# Substitutions in a nanobody against a Clostridium DUF1493 family protein

Target, a DUF1493 family protein from Clostridium: MDITKINLEEFKKLNSIYLDNILDGFNNYPNITIEGTEEDVNNAIKSLVDANGFENSYGDFYYGRIDEEAKNKVKASLKEEEIALIQSLELVREDIFLRLTPELLEILLKLTAKEVLFSTFYFTKYPCLIWGNYGRKYPVFFKDESVMKIVLEDILFYG

Starting nanobody, numbered sequentially along the chain: AVQLQASGGGFVQPGGSLRLSCAASGFTSSIKYVGWFRQAPGKEREFVSAIRLGITILYYADSVKGRFTISRDNSKNTVYLQMNSLRAEDTATYYCAAITRWSTDSEDYEYWGQGTQVTVSS

Predicted starting complex, target first:
Amino acid sequence: MDITKINLEEFKKLNSIYLDNILDGFNNYPNITIEGTEEDVNNAIKSLVDANGFENSYGDFYYGRIDEEAKNKVKASLKEEEIALIQSLELVREDIFLRLTPELLEILLKLTAKEVLFSTFYFTKYPCLIWGNYGRKYPVFFKDESVMKIVLEDILFYG
Amino acid sequence: AVQLQASGGGFVQPGGSLRLSCAASGFTSSIKYVGWFRQAPGKEREFVSAIRLGITILYYADSVKGRFTISRDNSKNTVYLQMNSLRAEDTATYYCAAITRWSTDSEDYEYWGQGTQVTVSS
């Protein structure tokens, strides 16, 4: 499995948004919140992946940084095939940002919606991010007002 | 016919709470957003918050973020605005309205309900 890992410095050069503090998102960027069932929030994220393309879509994944107890909870939430994929990545503490694939996306969506291990999803063609969060209440931060309008009108259309 | 009716207004002390209701009926499938607006005497109508129907998307004006919460009850076709930590400057007539495409501009909203008065005073 050939999944592209990107270090923090490389990630910051992408045309997206990097936040290490959610309050900076609310203070500095146009934003909305998406909420609903697991299906609802997953479909919203998939719509953004579809519009951006996988090559322009990234997720953070802290598996290499969490302890064994937390890793066991992650593995207990996944199928054997999904566990094998994660292990094949050989993630260390510095391996946080990953370019999305269909298989990786399904893993990160599942873990985030089940509140086992949260991911943030980042997009570079329509620059924004979706902050995975408790209660399936995900803040979305947009690079600017024009991106927010496009996403709200054309990408997160009814469906 | 599309109908909207705002209710739940009243008189409250600063720091108090109120919950407004927007009862909706006759919506076509093209209507995507319900928004709350407010207007104080002598002032222009001001955007407060909006909720997208279908996949729930919530948006708040800066002046109410952290204090107001918009929500809906699909079984009753009702949108709510929970207003906490109310201030004197929140005093206004509150209206709910509906639109087919995203906007915070009151002039773009197609369907309007009657307003409900909120008064915050000590």
């Amino acid at each position: 499995m050939d999944i592209t890992k990107i270090n923090l410095e490389e990630f910051k050069k992408l045309n997206s948004i990097y936040l290490d503090n959610i309050l900076d998102g609310f203070n500095n960027y146009p934003n909305i919140t998406i909420e609903g069932t697991e299906e609802d929030v997953n479909n919203a994220i998939k719509s953004l992946v579809d519009a951006n393309g996988f090559e322009n879509s990234y997720g953070d994944f802290y598996y290499g940084r969490i302890d064994e107890e937390a890793k066991n909870k992650v593995k207990a939430s996944l199928k054997e095939e999904e566990i094998a994929l994660i292990q094949s990545l050989e993630l260390v503490r510095e391996d946080i940002f990953l370019r999305l694939t269909p298989e990786l996306l399904e893993i990160l969506l599942k873990l985030t919606a089940k509140e086992v291990l949260f991911s943030t999803f980042y997009f570079t063609k329509y620059p924004c991010l979706i902050w995975g969060n408790y209660g399936r209440k995900y803040p979305v931060f947009f690079k600017d007002e024009s991106v927010m309008k496009i996403v709200l009108e054309d990408i997160l259309f009814y469906g | 016919a599309v109908q909207l009716q705002a209710s739940g207004g009243g008189f409250v002390q600063p720091g108090g709470s109120l919950r407004l209701s927007c009862a909706a009926s006759g919506f076509t499938s093209s209507i995507k957003y319900v928004g709350w607006f407010r207007q104080a005497p002598g002032k222009e109508r001001e955007f407060v918050s909006a909720i997208r129907l279908g996949i729930t998307i919530l948006y708040y004006a800066d002046s109410v973020k952290g204090r107001f919460t918009i929500s809906r009850d699909n079984s009753k076709n009702t949108v709510y605005l929970q207003m906490n930590s109310l201030r004197a400057e929140d005093t206004a007539t509150y209206y709910c309205a509906a639109i087919t495409r995203w906007s915070t501009d009151s002039e773009d909203y197609e369907y309007w309900g009657q307003g409900t008065q909120v008064t915050v005073s000590s």

All structures and binding outcomes here were predicted by computation, and none was measured in an experiment.

## CDR3 residue 101 and the target's C-terminal region

Round 1 introduced Y33F/R101L. In the starting nanobody, Tyr33 of CDR1 hydrogen-bonded to the backbone of target Leu152, and Arg101 of CDR3 formed salt bridges with target Glu153 and Asp154. Predicted binding was greatly reduced, and no reliable complex was modelled. Losing the hydroxyl, the positive charge or both may have been responsible.

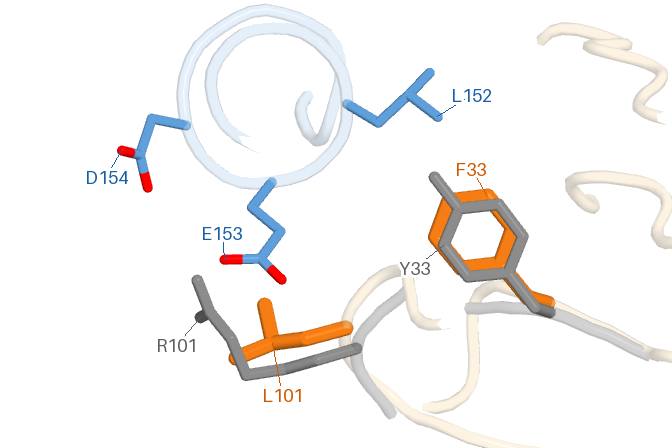
Y33F/R101L near target Leu152, Glu153 and Asp154, with old side chains gray, new ones orange and target residues blue. Here and below, any dashes link polar atoms that lie close in one sampled model; the text goes by what most predictions agree on, which may be fewer bonds.

Round 2 applied I55P/R101V to the starting sequence, still the working design. Ile55 of CDR2 had only grazed target Ile34, Asp40, Ala44 and Gly159, while Arg101 held the salt bridges. Predicted binding was again sharply reduced, with the nanobody's placement uncertain. Valine cannot pair with acidic residues, and proline may have distorted CDR2.

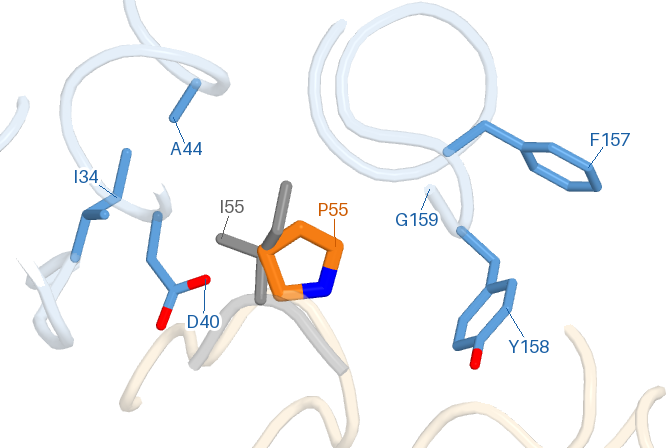
I55P overlaid on the earlier pose, with target Ile34, Asp40, Ala44 and Gly159.

In round 3, R52K/R101A replaced both the salt-bridging Arg101 and CDR2's Arg52, which hydrogen-bonded to the backbone of target Leu156 and Phe157. A large reduction in predicted binding followed. No dependable pose emerged, so the effects of the shorter lysine and the uncharged alanine could not be separated.

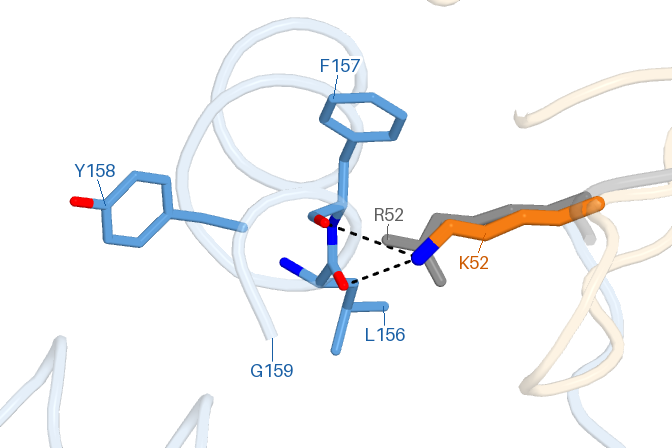
R52K beside target Leu156, Phe157, Tyr158 and Gly159.

## The CDR2 strand and neighboring loops

Round 4 tested K32S/Y59N. Binder Lys32 had lightly brushed target Phe157 and Tyr158, and binder Tyr59 had rested on target Ile32 and Met148. Predicted binding was strongly reduced, leaving no well-defined interface. A small, polar asparagine was probably poor cover for that hydrophobic patch, although the serine may also have contributed.

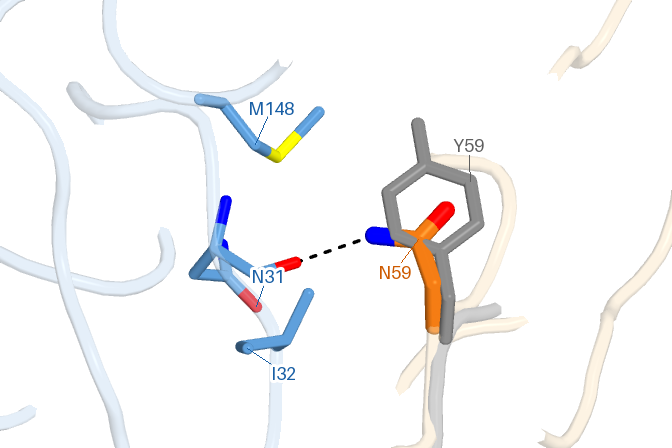
Y59N beside target Asn31, Ile32 and Met148.

Round 5, R52F/I57H, altered the backbone-binding Arg52 together with Ile57, which nestled among target Ile32, Leu152 and Leu156. The pair greatly reduced predicted binding and gave no trustworthy pose. Phenylalanine's side chain cannot donate hydrogen bonds, and histidine may have been too polar for the aliphatic cluster.

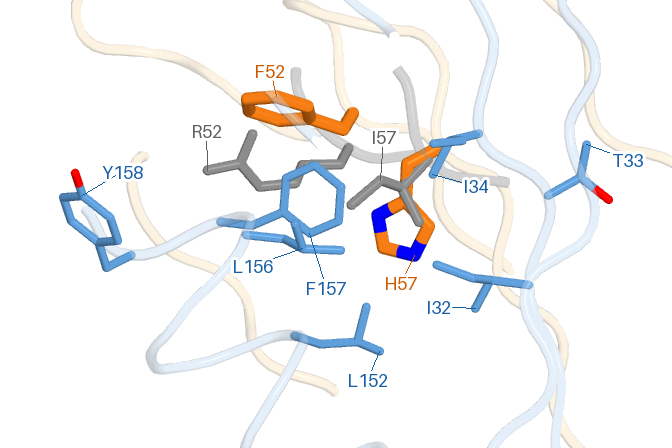
R52F/I57H with target residues including Ile32, Leu152, Leu156 and Phe157.

T56E/L58I followed in round 6. Binder Thr56 and Leu58 made backbone-to-backbone hydrogen bonds with target Glu35 and Thr33, respectively, and both leaned against Glu35. Predicted binding was far reduced, and the binding mode was unresolved. Charge repulsion between the new glutamate and target Glu35 was one plausible cause.

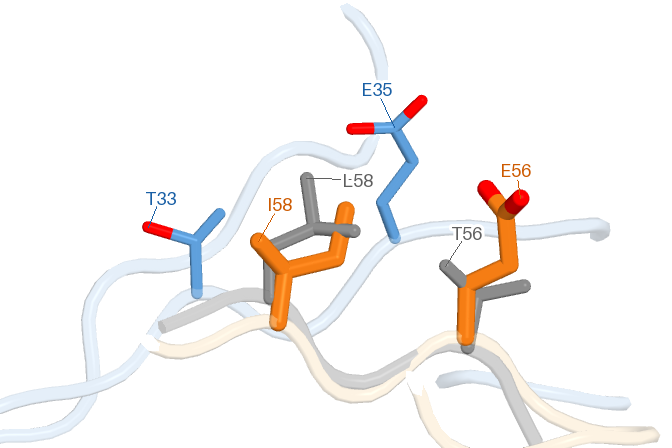
T56E/L58I opposite target Thr33 and Glu35.

Round 7 combined R52K/R101V, changing the arginines that gripped the target's C-terminal backbone and its acidic Glu153 and Asp154. Predicted binding was severely reduced, with no credible complex. Valine at binder position 101 thus served no better than alanine had alongside the same lysine.

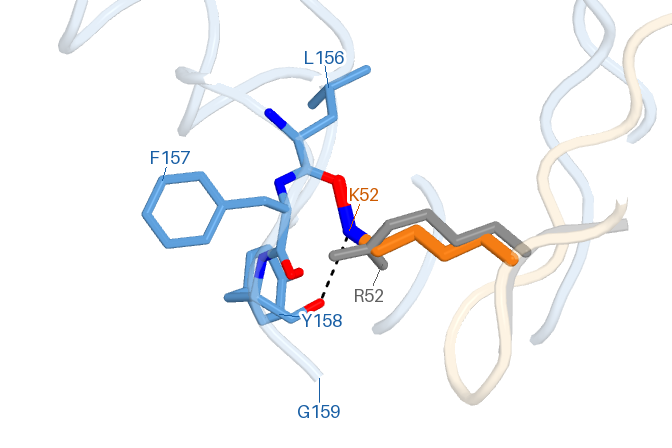
R52K near target Leu156 through Gly159.

Round 8 placed T56Y/L58W at the two binder residues paired with target Glu35 and Thr33. This reduced predicted binding by a wide margin, and the nanobody could not be positioned reliably. Two bulky rings may have crowded the strand pairing, which needs the backbones to approach closely.

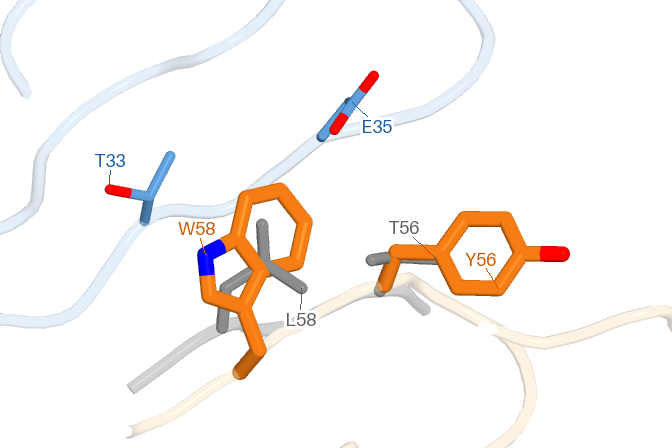
T56Y/L58W opposite target Thr33 and Glu35.

## Contacts around target Leu152 and Phe157

Round 9 made K32R/Y33W in CDR1, where Lys32 scarcely reached target Phe157 and Tyr158, and Tyr33 bonded to the backbone of target Leu152. Predicted binding was greatly improved, and the variant became the working design. Arg32 lay against target Phe157 and hydrogen-bonded to its backbone, while Trp33 packed against target Leu152 without tyrosine's hydrogen bond. Arginine's reach and tryptophan's broad ring may both have helped, but neither was tested alone.

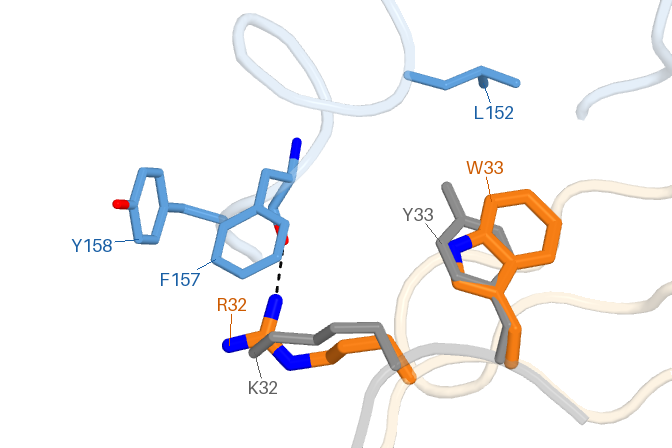
K32R/Y33W with target Leu152, Phe157 and Tyr158.

Round 10 added W33F/I55N to this design, in which Trp33 covered target Leu152 and Ile55 now contacted target Gly159. Predicted binding was heavily reduced, and no convincing pose remained. Both substitutions removed nonpolar surface, which possibly loosened these contacts.

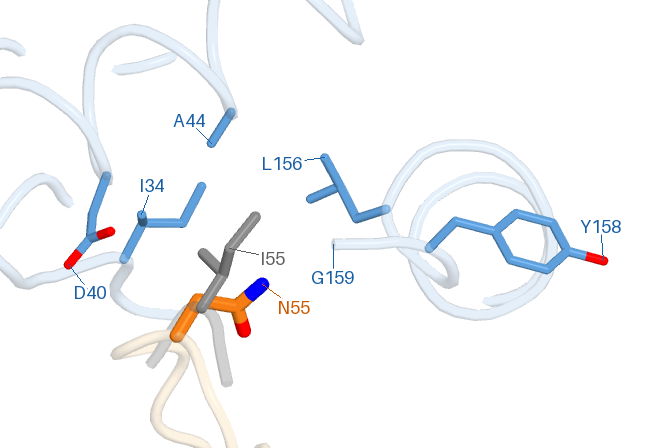
I55N overlaid on the earlier pose, near target Ile34, Asp40, Ala44 and Gly159.

In round 11, I57V/Y59R changed the binder residues that together covered target Ile32, Met148, Leu152 and Leu156. The result was a steep reduction in predicted binding, without a dependable structure. Valine may have underfilled this hydrophobic surface, and arginine would have brought a charge onto it.

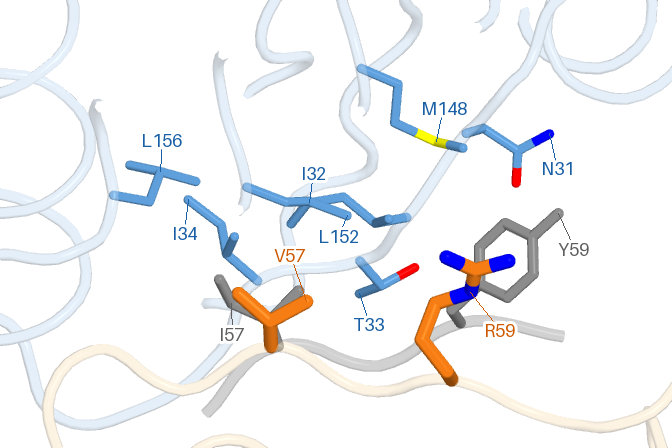
I57V/Y59R with target residues including Ile32, Met148, Leu152 and Leu156.

Round 12 examined R32L/R52I. Both arginines hydrogen-bonded to the target backbone at Phe157, and Arg52 also did so at Leu156. Predicted binding was greatly reduced, and the interface could not be assigned. Aliphatic side chains offer no donors to backbone carbonyls, which likely cost the nanobody its hold on the target's tail.

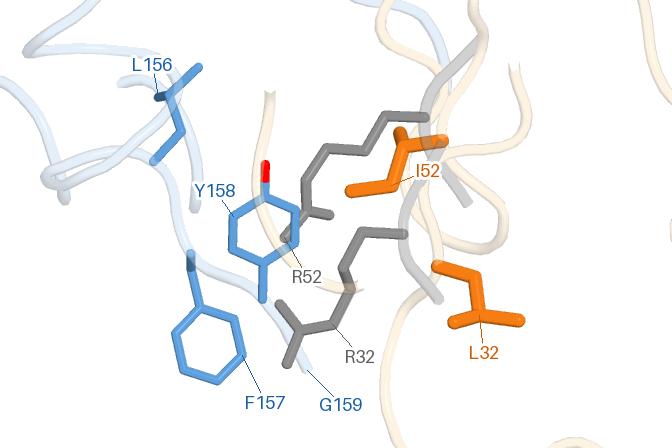
R32L/R52I beside target Leu156 through Gly159.

Round 13 introduced W33F/T100V, at binder residues resting on target Leu152 and Phe157, respectively. Predicted binding was sharply reduced. Val100 kept its contact with target Phe157, whereas Phe33 hardly reached target Leu152. The smaller ring therefore seemed the likelier cause, although loss of the threonine hydroxyl was not excluded.

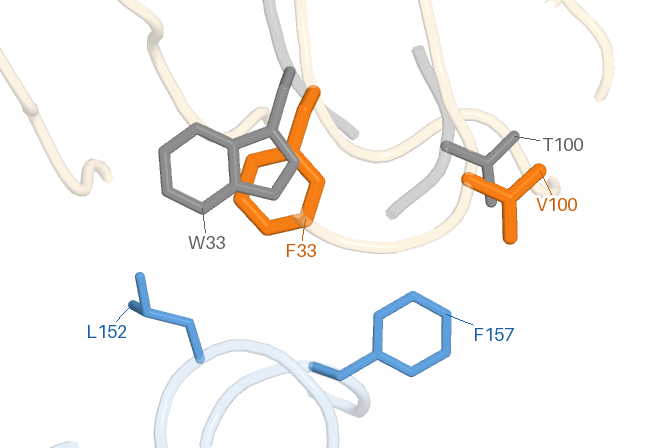
W33F/T100V with target Leu152 and Phe157.

## The target's tail and the region from Glu35 to Ala44

Round 14 tested R52K/I55L. Binder Arg52 bonded to the backbone of target Leu156 and Phe157, and Ile55 touched target Gly159. Predicted binding was improved, and both substitutions were carried into the working design. Lys52 lost the bond to Leu156 but bonded to and packed against Phe157, while Leu55 reached target Asp40 and Ala44 as well as Gly159. Leucine's different branching may have suited that helical surface. Lysine's acceptability here also suggested that losing Arg101 had mattered in rounds 3 and 7, although the backgrounds differed.

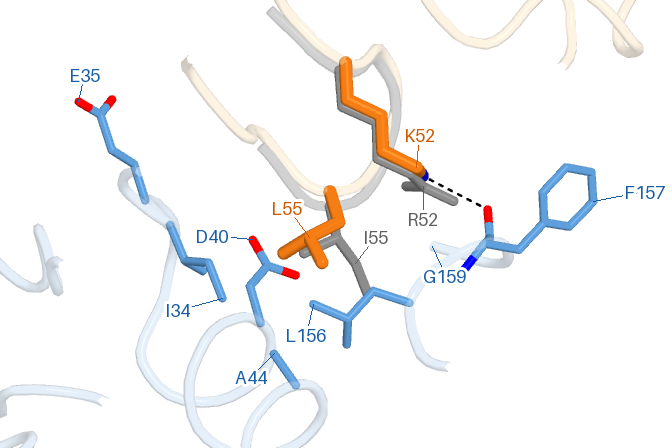
R52K/I55L with target residues including Asp40, Ala44, Phe157 and Gly159.

In round 15, R32L/T56Y replaced Arg32, bonded to target Phe157, and Thr56, paired with target Glu35. Predicted binding was strongly reduced. Tyr56 preserved the pairing, Leu32 still touched target Phe157, and binder Trp102 gained a contact with target Lys149. The hydrogen bond from position 32 was gone, however, which may explain part of the loss.

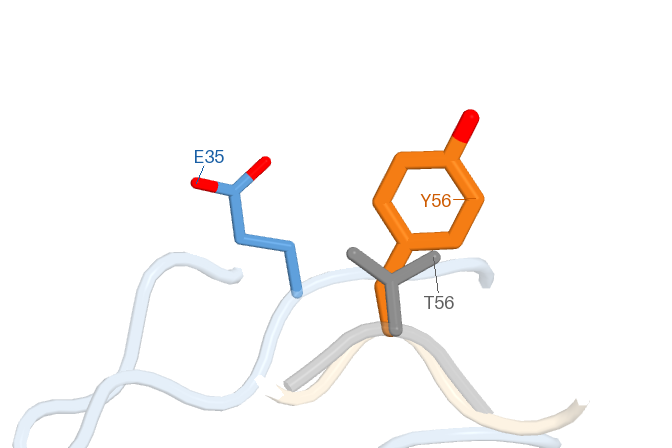
T56Y beside target Glu35.

Round 16 made K52H/T56S, at binder residues that hydrogen-bonded to target Phe157 and Glu35, respectively. Predicted binding was greatly reduced. Both replacements retained those contacts, and Ser56 added a bond to the backbone of target Glu35, so the local contacts did not explain the result. Elsewhere, Leu55 lost contact with target Asp40 and Ile57 with target Leu152, suggesting that CDR2 had shifted.

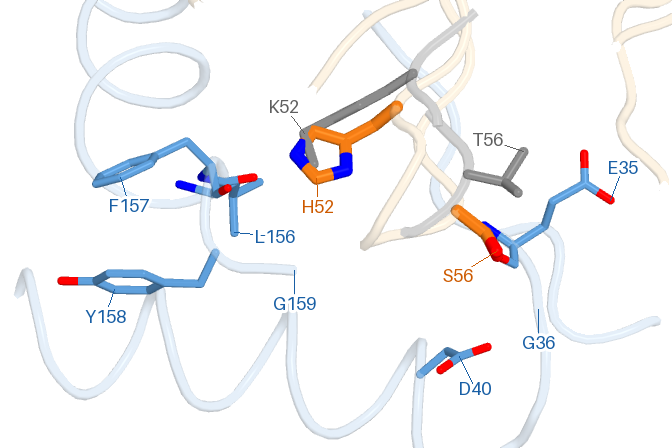
K52H/T56S with target residues including Glu35, Asp40 and Phe157.

Round 17, R32F/K52S, exchanged two basic binder residues that lay against target Phe157 and bonded to its backbone. Predicted binding was reduced. Phe32 settled against target Tyr158 instead, and Ser52 made no persistent contact. The new aromatic packing apparently did not compensate for the lost hydrogen bonds.

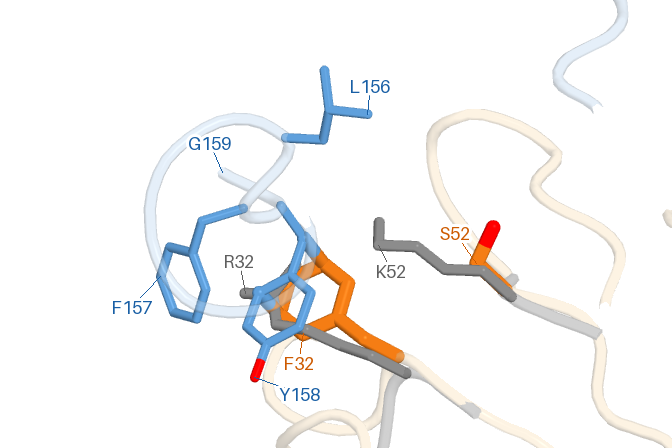
R32F/K52S near target Leu156, Phe157, Tyr158 and Gly159.

Round 18 introduced R32K/R101S. Arg32 bonded to target Phe157, while Arg101 now lay against that residue and hydrogen-bonded to the backbone of target Glu153. These substitutions reduced predicted binding. Lys32 only skimmed target Phe157 and Ser101 had no lasting contact, probably because both lacked arginine's reach and flat guanidinium group.

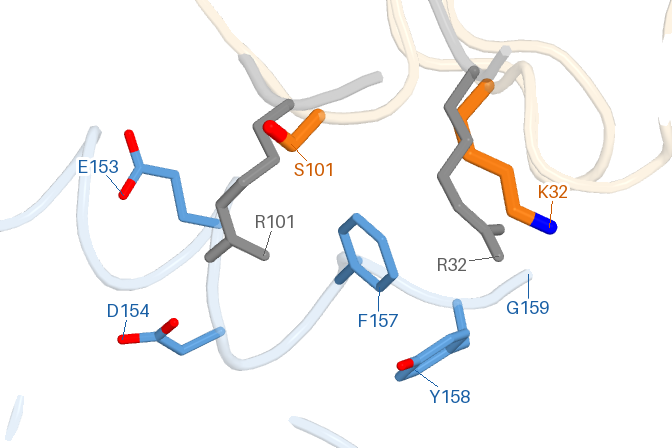
R32K/R101S with target residues including Glu153, Asp154 and Phe157.

## The interface as a whole

The highest-ranked design came from round 14 and carried K32R/Y33W/R52K/I55L. Its interface was modelled with confidence, and predicted binding was greatly improved over the start.

Final sequence: AVQLQASGGGFVQPGGSLRLSCAASGFTSSIRWVGWFRQAPGKEREFVSAIKLGLTILYYADSVKGRFTISRDNSKNTVYLQMNSLRAEDTATYYCAAITRWSTDSEDYEYWGQGTQVTVSS

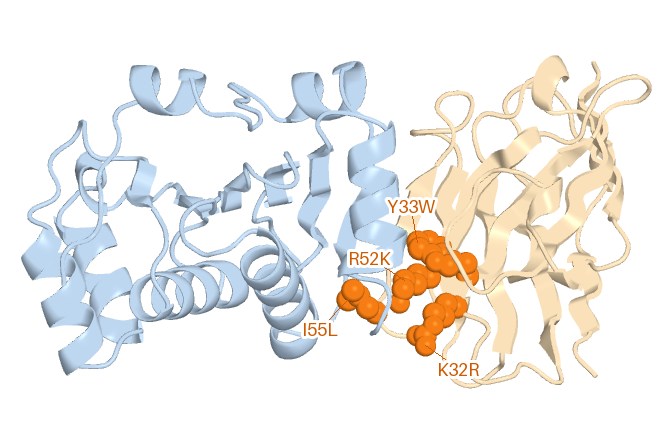
The final complex, with the target pale blue, the binder pale orange and side chains differing from the start as orange spheres.

The predictions favored long, basic side chains around target Phe157 and the nearby backbone: arginine at binder positions 32 and 101, and lysine or arginine at 52. They also favored hydrophobic cover, with Trp33 on target Leu152, Ile57 and Tyr59 around target Ile32, and Leu55 reaching target Ala44. Binder Thr56 and Leu58 paired with the target's strand, while Thr100 and Trp102 added packing against target Phe157 and Leu152.

Variants ranked lower when they had uncharged residues at binder positions 32, 52 or 101, phenylalanine at 33, proline or asparagine at 55, smaller or more polar residues at 57 and 59, or any tested replacement at 56 and 58. Because substitutions always came in pairs, these preferences for single positions remained inferences.